# Designing a minibinder against a bacterial head-tail adaptor protein

The target is a bacterial head-tail adaptor protein.

Target sequence: MYYLRPGNLYKDFVIEPLMAEKSTTGRAATKYDTESRQLLRGVLSDASPEVIERFSQNAHPVTHQIVQRGKPKAKDGDRLILENRAYYVEGVDPLGNLGLYTLYYVQQREDTHNGN

Starting binder: SNLSEEERKELEQDFLDDFPDLSYVFIANKPELAKKLYEIIVENPGDYEKAKDFFLKHKKDFEEIVKRQPPFFKQAFNIALDIIKRLQ

Backbone model:
């Protein structure tokens, strides 16, 4: 067989949905559902130059893109976990709403998902 | 090339096994072509000639995209090219 598997381009991300949670101080706190077992299967790639420029003025610049087959499984504000890396969803593009592919614009942050 | 029929089918399948994954990074950079790739990957999943023709038509774009990615994307691109050359 000639096929190479150079680290498996296709990845399974655990979806951790954004949850609204009232803090004890009355301020809204950002929390994620870490008990989720829902998967998003997609290809992770570094953000294109066009995407970097598009999001360059946002508070949360985009670092990567994920392409998923089918309709969106995650939404803005969710985070996607791959191993000890977290990718925060900054944008969702359902590519013409045809149900064929969904493109996620994500920010990888240095805070790993290791129990914090 | 002097490939047997069985060897040719194996190489075509090797290309078809990897092409969808490589194509998803292409979609991230050329989303306007996503529907065309869906037709190739999902509607015609065993059609090596359609996948090869798309890859070759957009070879420059594939190459430019993978050079900005981790090294294993470039490895996948080079293997795809090598398979095509061996099947010519």
């Amino acid at each position: 067989m000639y096929y190479l598997r150079p680290g498996n381009l296709y990845k399974d991300f655990v979806i951790e949905p954004l949850m609204a949670e009232k803090s004890t101080t009355g301020r809204a706190a950002t929390k994620y559902d870490t008990e989720s077992r829902q998967l998003l299967r997609g290809v992770l790639s570094d953000a294109s130059p066009e995407v970097i420029e598009r999001f360059s003025q946002n508070a949360h610049p985009v670092t990567h893109q994920i392409v998923q087959r089918g309709k969106p499984k995650a939404k803005d504000g969710d985070r996607l976990i791959l191993e000890n890396r977290a990718y925060y969803v900054e944008g969702v593009d359902p590519l013409g709403n045809l149900g064929l592919y969904t493109l996620y614009y994500v920010q990888q942050r240095e805070d790993t998902h290791n129990g914090n | 090339s002097n490939l047997s029929e069985e060897e040719r089918k194996e190489l075509e399948q090797d290309f078809l096994d990897d092409f969808p994954d490589l194509s998803y990074v292409f979609i991230a950079n050329k989303p306007e072509l996503a529907k065309k790739l869906y037709e190739i990957i999902v509607e015609n999943p065993g059609d090596y000639e359609k996948a090869k023709d798309f890859f070759l038509k957009h070879k420059k774009d594939f190459e430019e995209i993978v050079k900005r990615q981790p090294p294993f994307f470039k490895q996948a691109f080079n293997i795809a090219l090598d398979i095509i050359k061996r099947l010519q």

All structures and outcomes here are computational predictions, and none has been checked by experiment.

## The loop before helix 4 and the middle of helix 1

Trial 1 makes Q69Y/R86I in the starting binder. Q69, in the loop before helix 4, lies against target S45 and D46 and hydrogen bonds to the D46 backbone, while R86 in helix 4 touches target Y2. The pair is expected to reduce affinity sharply. The variant cannot be placed reliably on the target, and either substitution could be responsible. The starting binder remains the working design.

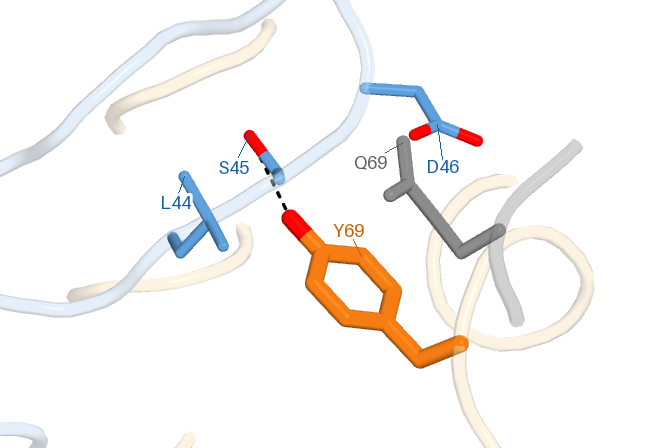
Q69Y beside target L44, S45 and D46, with the old side chain gray, the new one orange and target residues blue. In every panel, a dashed line is a polar contact in that particular model; the text follows the consensus of the predictions, so the two can differ.

Trial 2 is D21V, replacing a helix 1 aspartate that rests against target L9 and Y10. Predicted affinity falls steeply, and the substitution is dropped. With no trustworthy model of the complex, there are no new contacts to explain why.

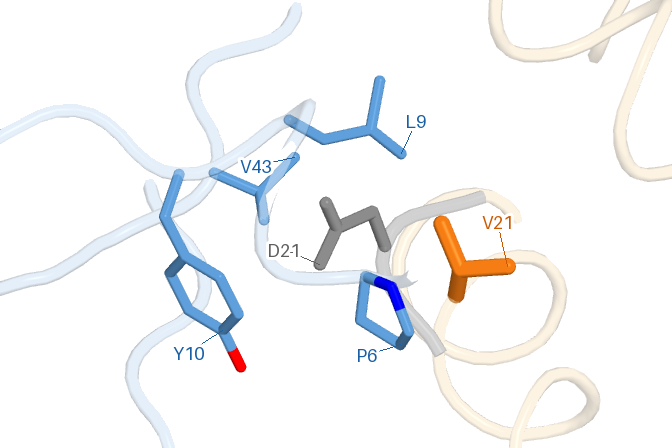
D21V with target P6, L9, Y10 and V43.

Trial 3 combines D21V/K35L. D21 again starts against target L9 and Y10, and K35 in helix 2 only grazes target L100. This too is expected to reduce affinity greatly. The binding position is still uncertain, so the added leucine does not rescue the valine, and neither is kept.

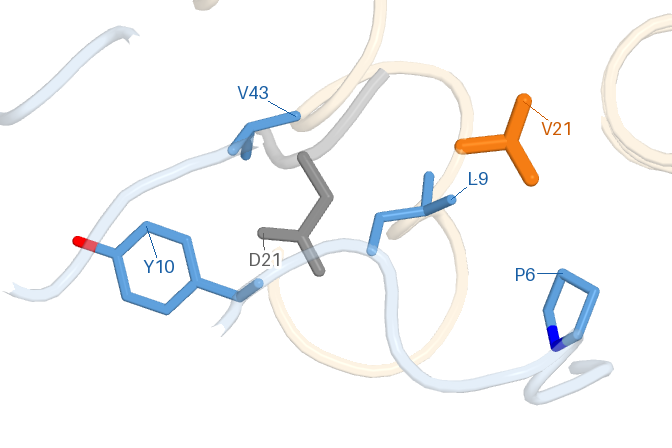
D21V near target P6, L9, Y10 and V43, with the variant laid onto the earlier design's pose.

Trial 4 makes P20D, at a helix 1 proline with no consistent target contact. It is expected to enhance affinity and joins the working design. D20 hydrogen bonds to target Y10, and binder D18 and D21 form salt bridges with target R5, although D21 leaves target Y10 and binder I79 leaves target Y2 and L4. The new polar contacts probably help, as may replacing a proline, which cannot donate a helical backbone hydrogen bond.

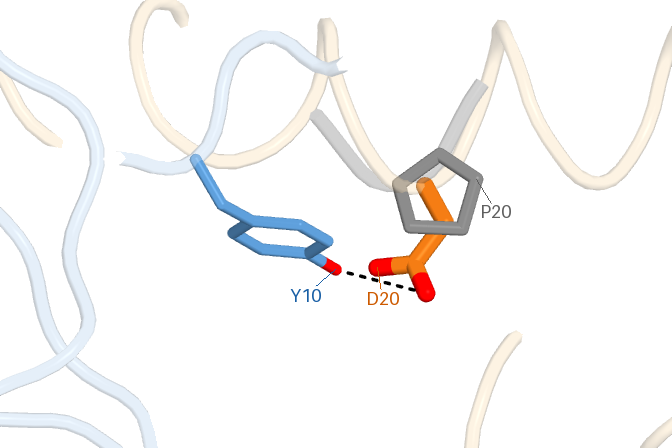
P20D next to target Y10.

## Helix 2, the loops and the end of helix 4

Trial 5 is P31L, in the loop between helices 1 and 2, where the proline brushes target L95 and L103. A large reduction in affinity is expected, so P31 stays. The leucine finds no lasting contact, and binder I27 loses target V67. Proline's rigidity may hold the turn that positions the end of helix 1.

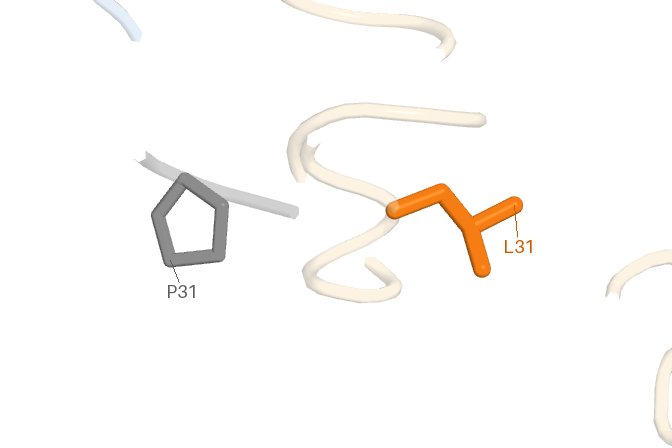
P31L, with the old binder laid onto the new pose and no target residue close enough to draw.

Trial 6 makes R86Y. In the working design, this arginine hydrogen bonds to target Y3. Affinity is expected to stay about the same, and the substitution is not adopted. Y86 only skims target M1, and binder D82 also loses its contacts with target Y3. These interactions with the target's N-terminus seem to contribute little.

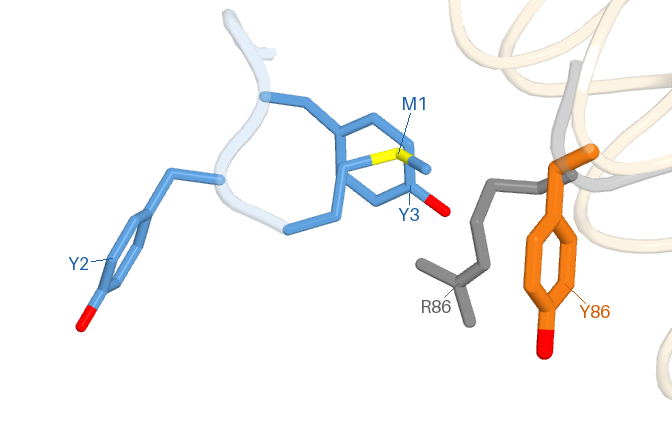
R86Y near target M1, Y2 and Y3.

Trial 7 is Y38K, replacing a helix 2 tyrosine that sits against target L100 and Y101. It is expected to reduce affinity substantially and is set aside. K38 keeps target L100 and hydrogen bonds to the backbone of target L98, but no longer reaches target Y101. Binder V42 shifts from target R69 to L100, a contact that binder K35 loses. A flexible, charged chain is probably a poor replacement for a broad ring on this hydrophobic patch.

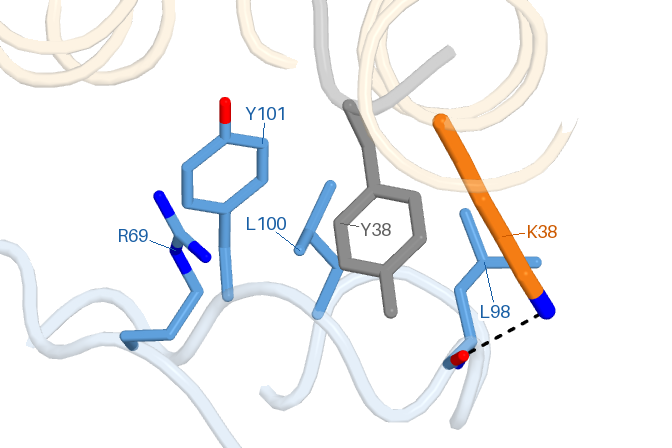
Y38K among target R69, L98, L100 and Y101.

Trial 8 makes Q69F alone, at the glutamine that touches target S45 and D46 and bonds to the D46 backbone. Predicted affinity drops heavily, so Q69 is retained. F69 still meets target S45 but loses D46, and binder A28 loses packing against target Q65, with new contacts elsewhere failing to compensate. A phenyl ring cannot replace the amide's hydrogen bond. The Q69Y/R86I result is consistent with this site disfavoring bulky aromatics.

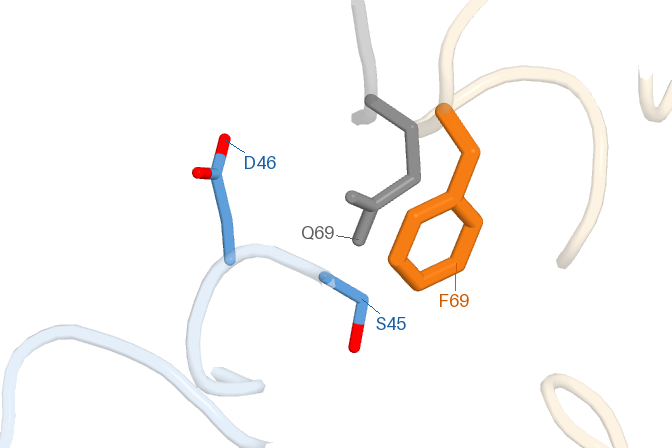
Q69F beside target S45 and D46.

## Helix 1 and the target's N-terminal segment

Trial 9 pairs D18F/Q75E. D18 in helix 1 forms a salt bridge with target R5, and Q75 in helix 4 lightly touches target P6. Together they are expected to enhance affinity, and both enter the working design.

F18 lies across target L4, R5 and P6, while E75 just reaches target L4. Binder D17 gains target P6, D21 trades its salt bridge for a hydrogen bond to the target G7 backbone, and Y38 gains target R69. Covering nonpolar surface with a ring could outweigh the lost salt bridges, but neither substitution is tested alone, so the gain belongs to the pair.

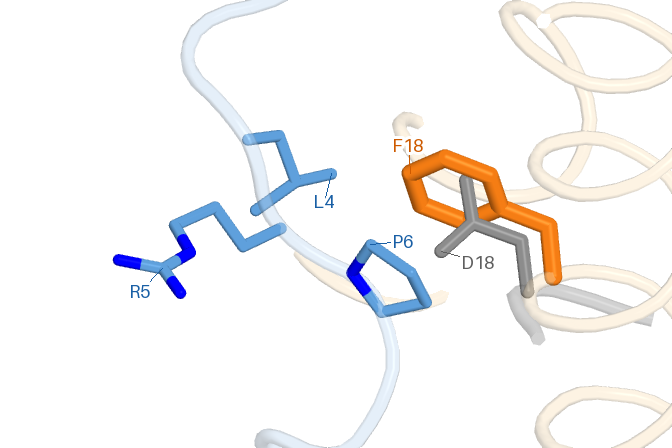
D18F against target L4, R5 and P6.

Trial 10 is D20Q. By now, D20 forms a salt bridge with target R69. The substitution is expected to reduce affinity and is not kept. Q20 hydrogen bonds to target Y10, but the salt bridge is gone, as is the hydrogen bond from binder Y24 to that tyrosine. This suggests that aspartate's charge or shorter reach matters, beyond simply not being proline.

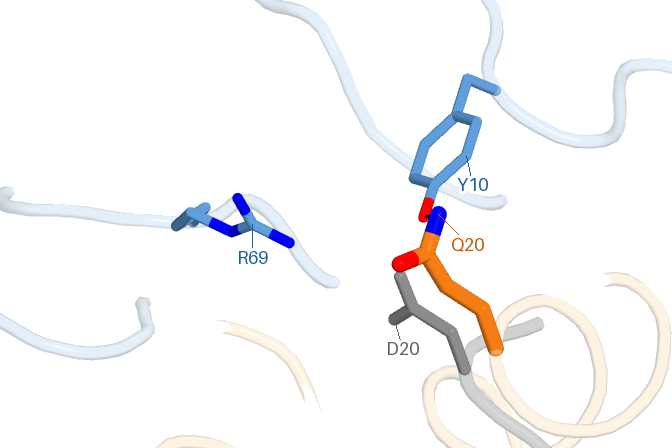
D20Q with target Y10 and R69.

Trial 11 makes L11A/D17T in helix 1, where L11 contacts target M1 and D17 contacts target P6. Lower affinity is expected, and the working design is unchanged. T17 keeps target P6, but A11 has no persistent contact, and binder I79 and D82 both lose target Y2. The smaller alanine may loosen this end of the interface, though threonine's modest helix preference could also contribute.

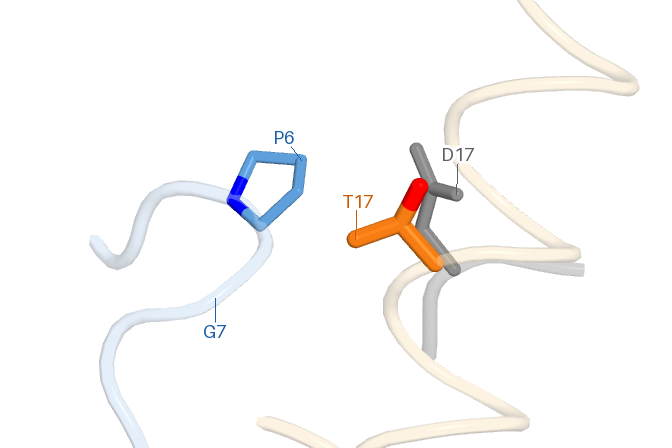
D17T near target P6 and G7.

## The interface edges on helices 2, 3 and 4

Trial 12 is R68T, at a helix 3 arginine that leans on target P49. No appreciable change in affinity is expected, and R68 stays. The threonine gives up target P49 and only grazes target D46, so the arginine's contact appears dispensable, unlike that of its neighbor Q69.

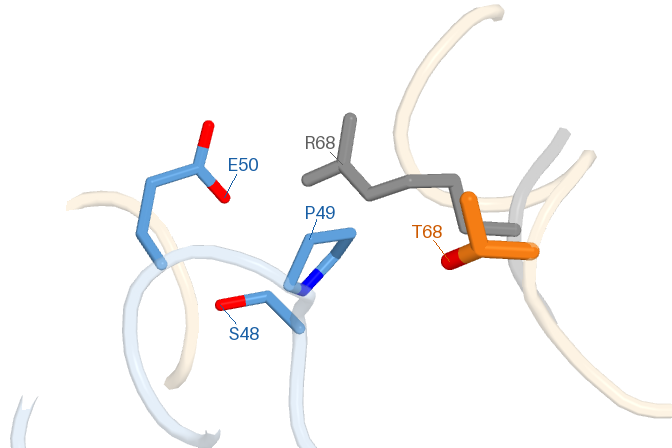
R68T near target S48, P49 and E50.

Trial 13 combines L11A/I41L. L11 touches target M1, and I41 in helix 2 makes marginal contact with target R69 and Y101. The combination is expected to reduce affinity markedly and is discarded. A11 again loses its contact, while L41 stays as marginal as the isoleucine. Binder Y24 gains target R69, but K35 loses target L100 and Y38 loses target R69. Helix 2 may sit less well, although the effect cannot be assigned to either substitution.

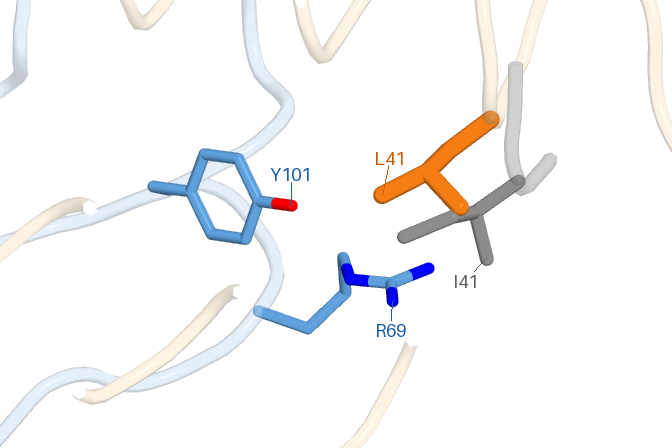
I41L near target R69 and Y101.

Trial 14 makes A76G, at a helix 4 alanine that just brushes target L4. Predicted affinity is essentially unchanged, and the alanine is retained. Glycine keeps the same faint contact, suggesting that the methyl group adds little.

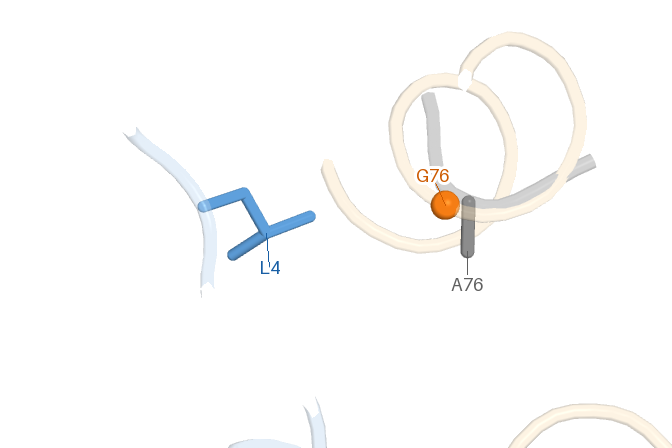
A76G near target L4.

## Around target Y10 and Y2

Trial 15 makes D21V in the working design, which carries D18F/P20D/Q75E. Here D21 touches target P6 and L9 and hydrogen bonds to the target G7 backbone. The substitution is expected to enhance affinity and is carried forward.

V21 nestles against target L9, Y10 and V43, and its backbone hydrogen bonds to that tyrosine. Binder D20 also bonds to target Y10, and V25 gains target S45. In exchange, binder F18 loses target R5, and Y24 loses hydrogen bonds to target Y10 and R69. Valine plausibly suits this hydrophobic patch, yet the same substitution fared very poorly in trials 2 and 3. The intervening changes may seat helix 1 so that it fits, but the trials do not show which of them matters.

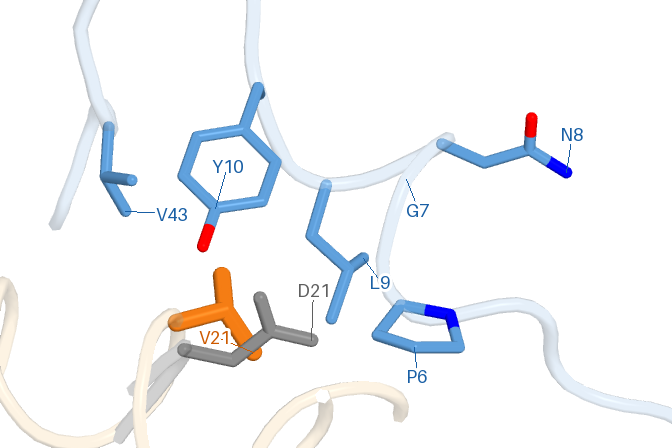
D21V with target P6, G7, N8, L9, Y10 and V43.

Trial 16 is D82E, lengthening a helix 4 aspartate that touches and hydrogen bonds to target Y2. Affinity is expected to hold roughly steady, and D82 stays. The glutamate makes no stable target contact, so this hydrogen bond also seems to count for little.

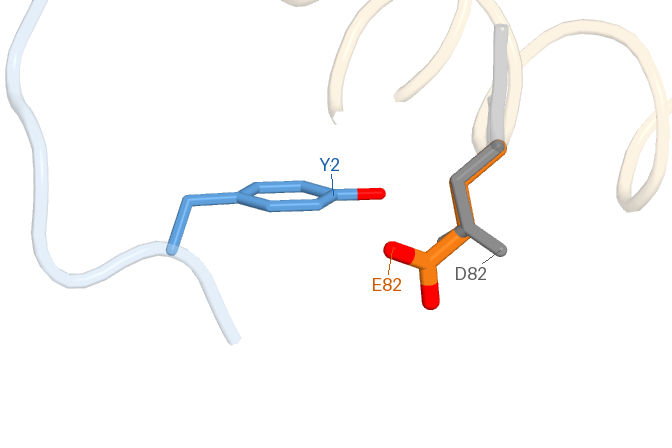
D82E near target Y2.

## What this target wants from a binder

The best design overall carries D18F/P20D/D21V/Q75E. Its interface is modelled with confidence, and it is expected to have much higher affinity than the starting binder.

Final binder: SNLSEEERKELEQDFLDFFDVLSYVFIANKPELAKKLYEIIVENPGDYEKAKDFFLKHKKDFEEIVKRQPPFFKEAFNIALDIIKRLQ

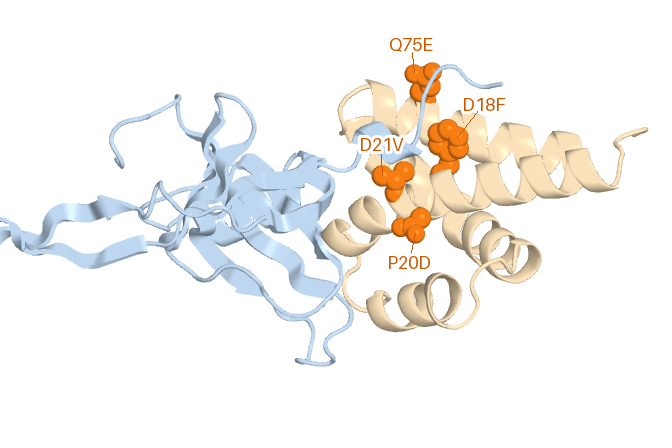
The final complex, with the target pale blue, the binder pale orange and the side chains that differ from the start as orange spheres.

The predictions favor a largely hydrophobic interface built around binder helix 1. F18, introduced together with E75, covers target L4 and P6, and V21 meets target L9, Y10 and V43. Binder Y24 and I27 lie against target V67 and Y101, A28 bonds through its backbone to target Q65, and F72 and F73 cover target L9. Those last five positions are never varied, so their importance is inferred from contacts alone.

Direct comparisons favor an aspartate at binder position 20, facing target Y10 and R69, a tyrosine at 38 against target L100 and Y101, and a glutamine at 69 to bond with the target D46 backbone. Proline is preferred at 31, probably for loop shape. Binder positions 68, 76, 82 and 86 each tolerate the substitution tried alone there, without benefit.

The predictions argue against lysine at binder position 38, aromatics at 69, leucine at 31 and proline or glutamine at 20. L11A deserves caution, since both variants containing it have lower predicted affinity. Valine at 21 is favored only with D18F/P20D/Q75E in place, so it should be transferred together with them.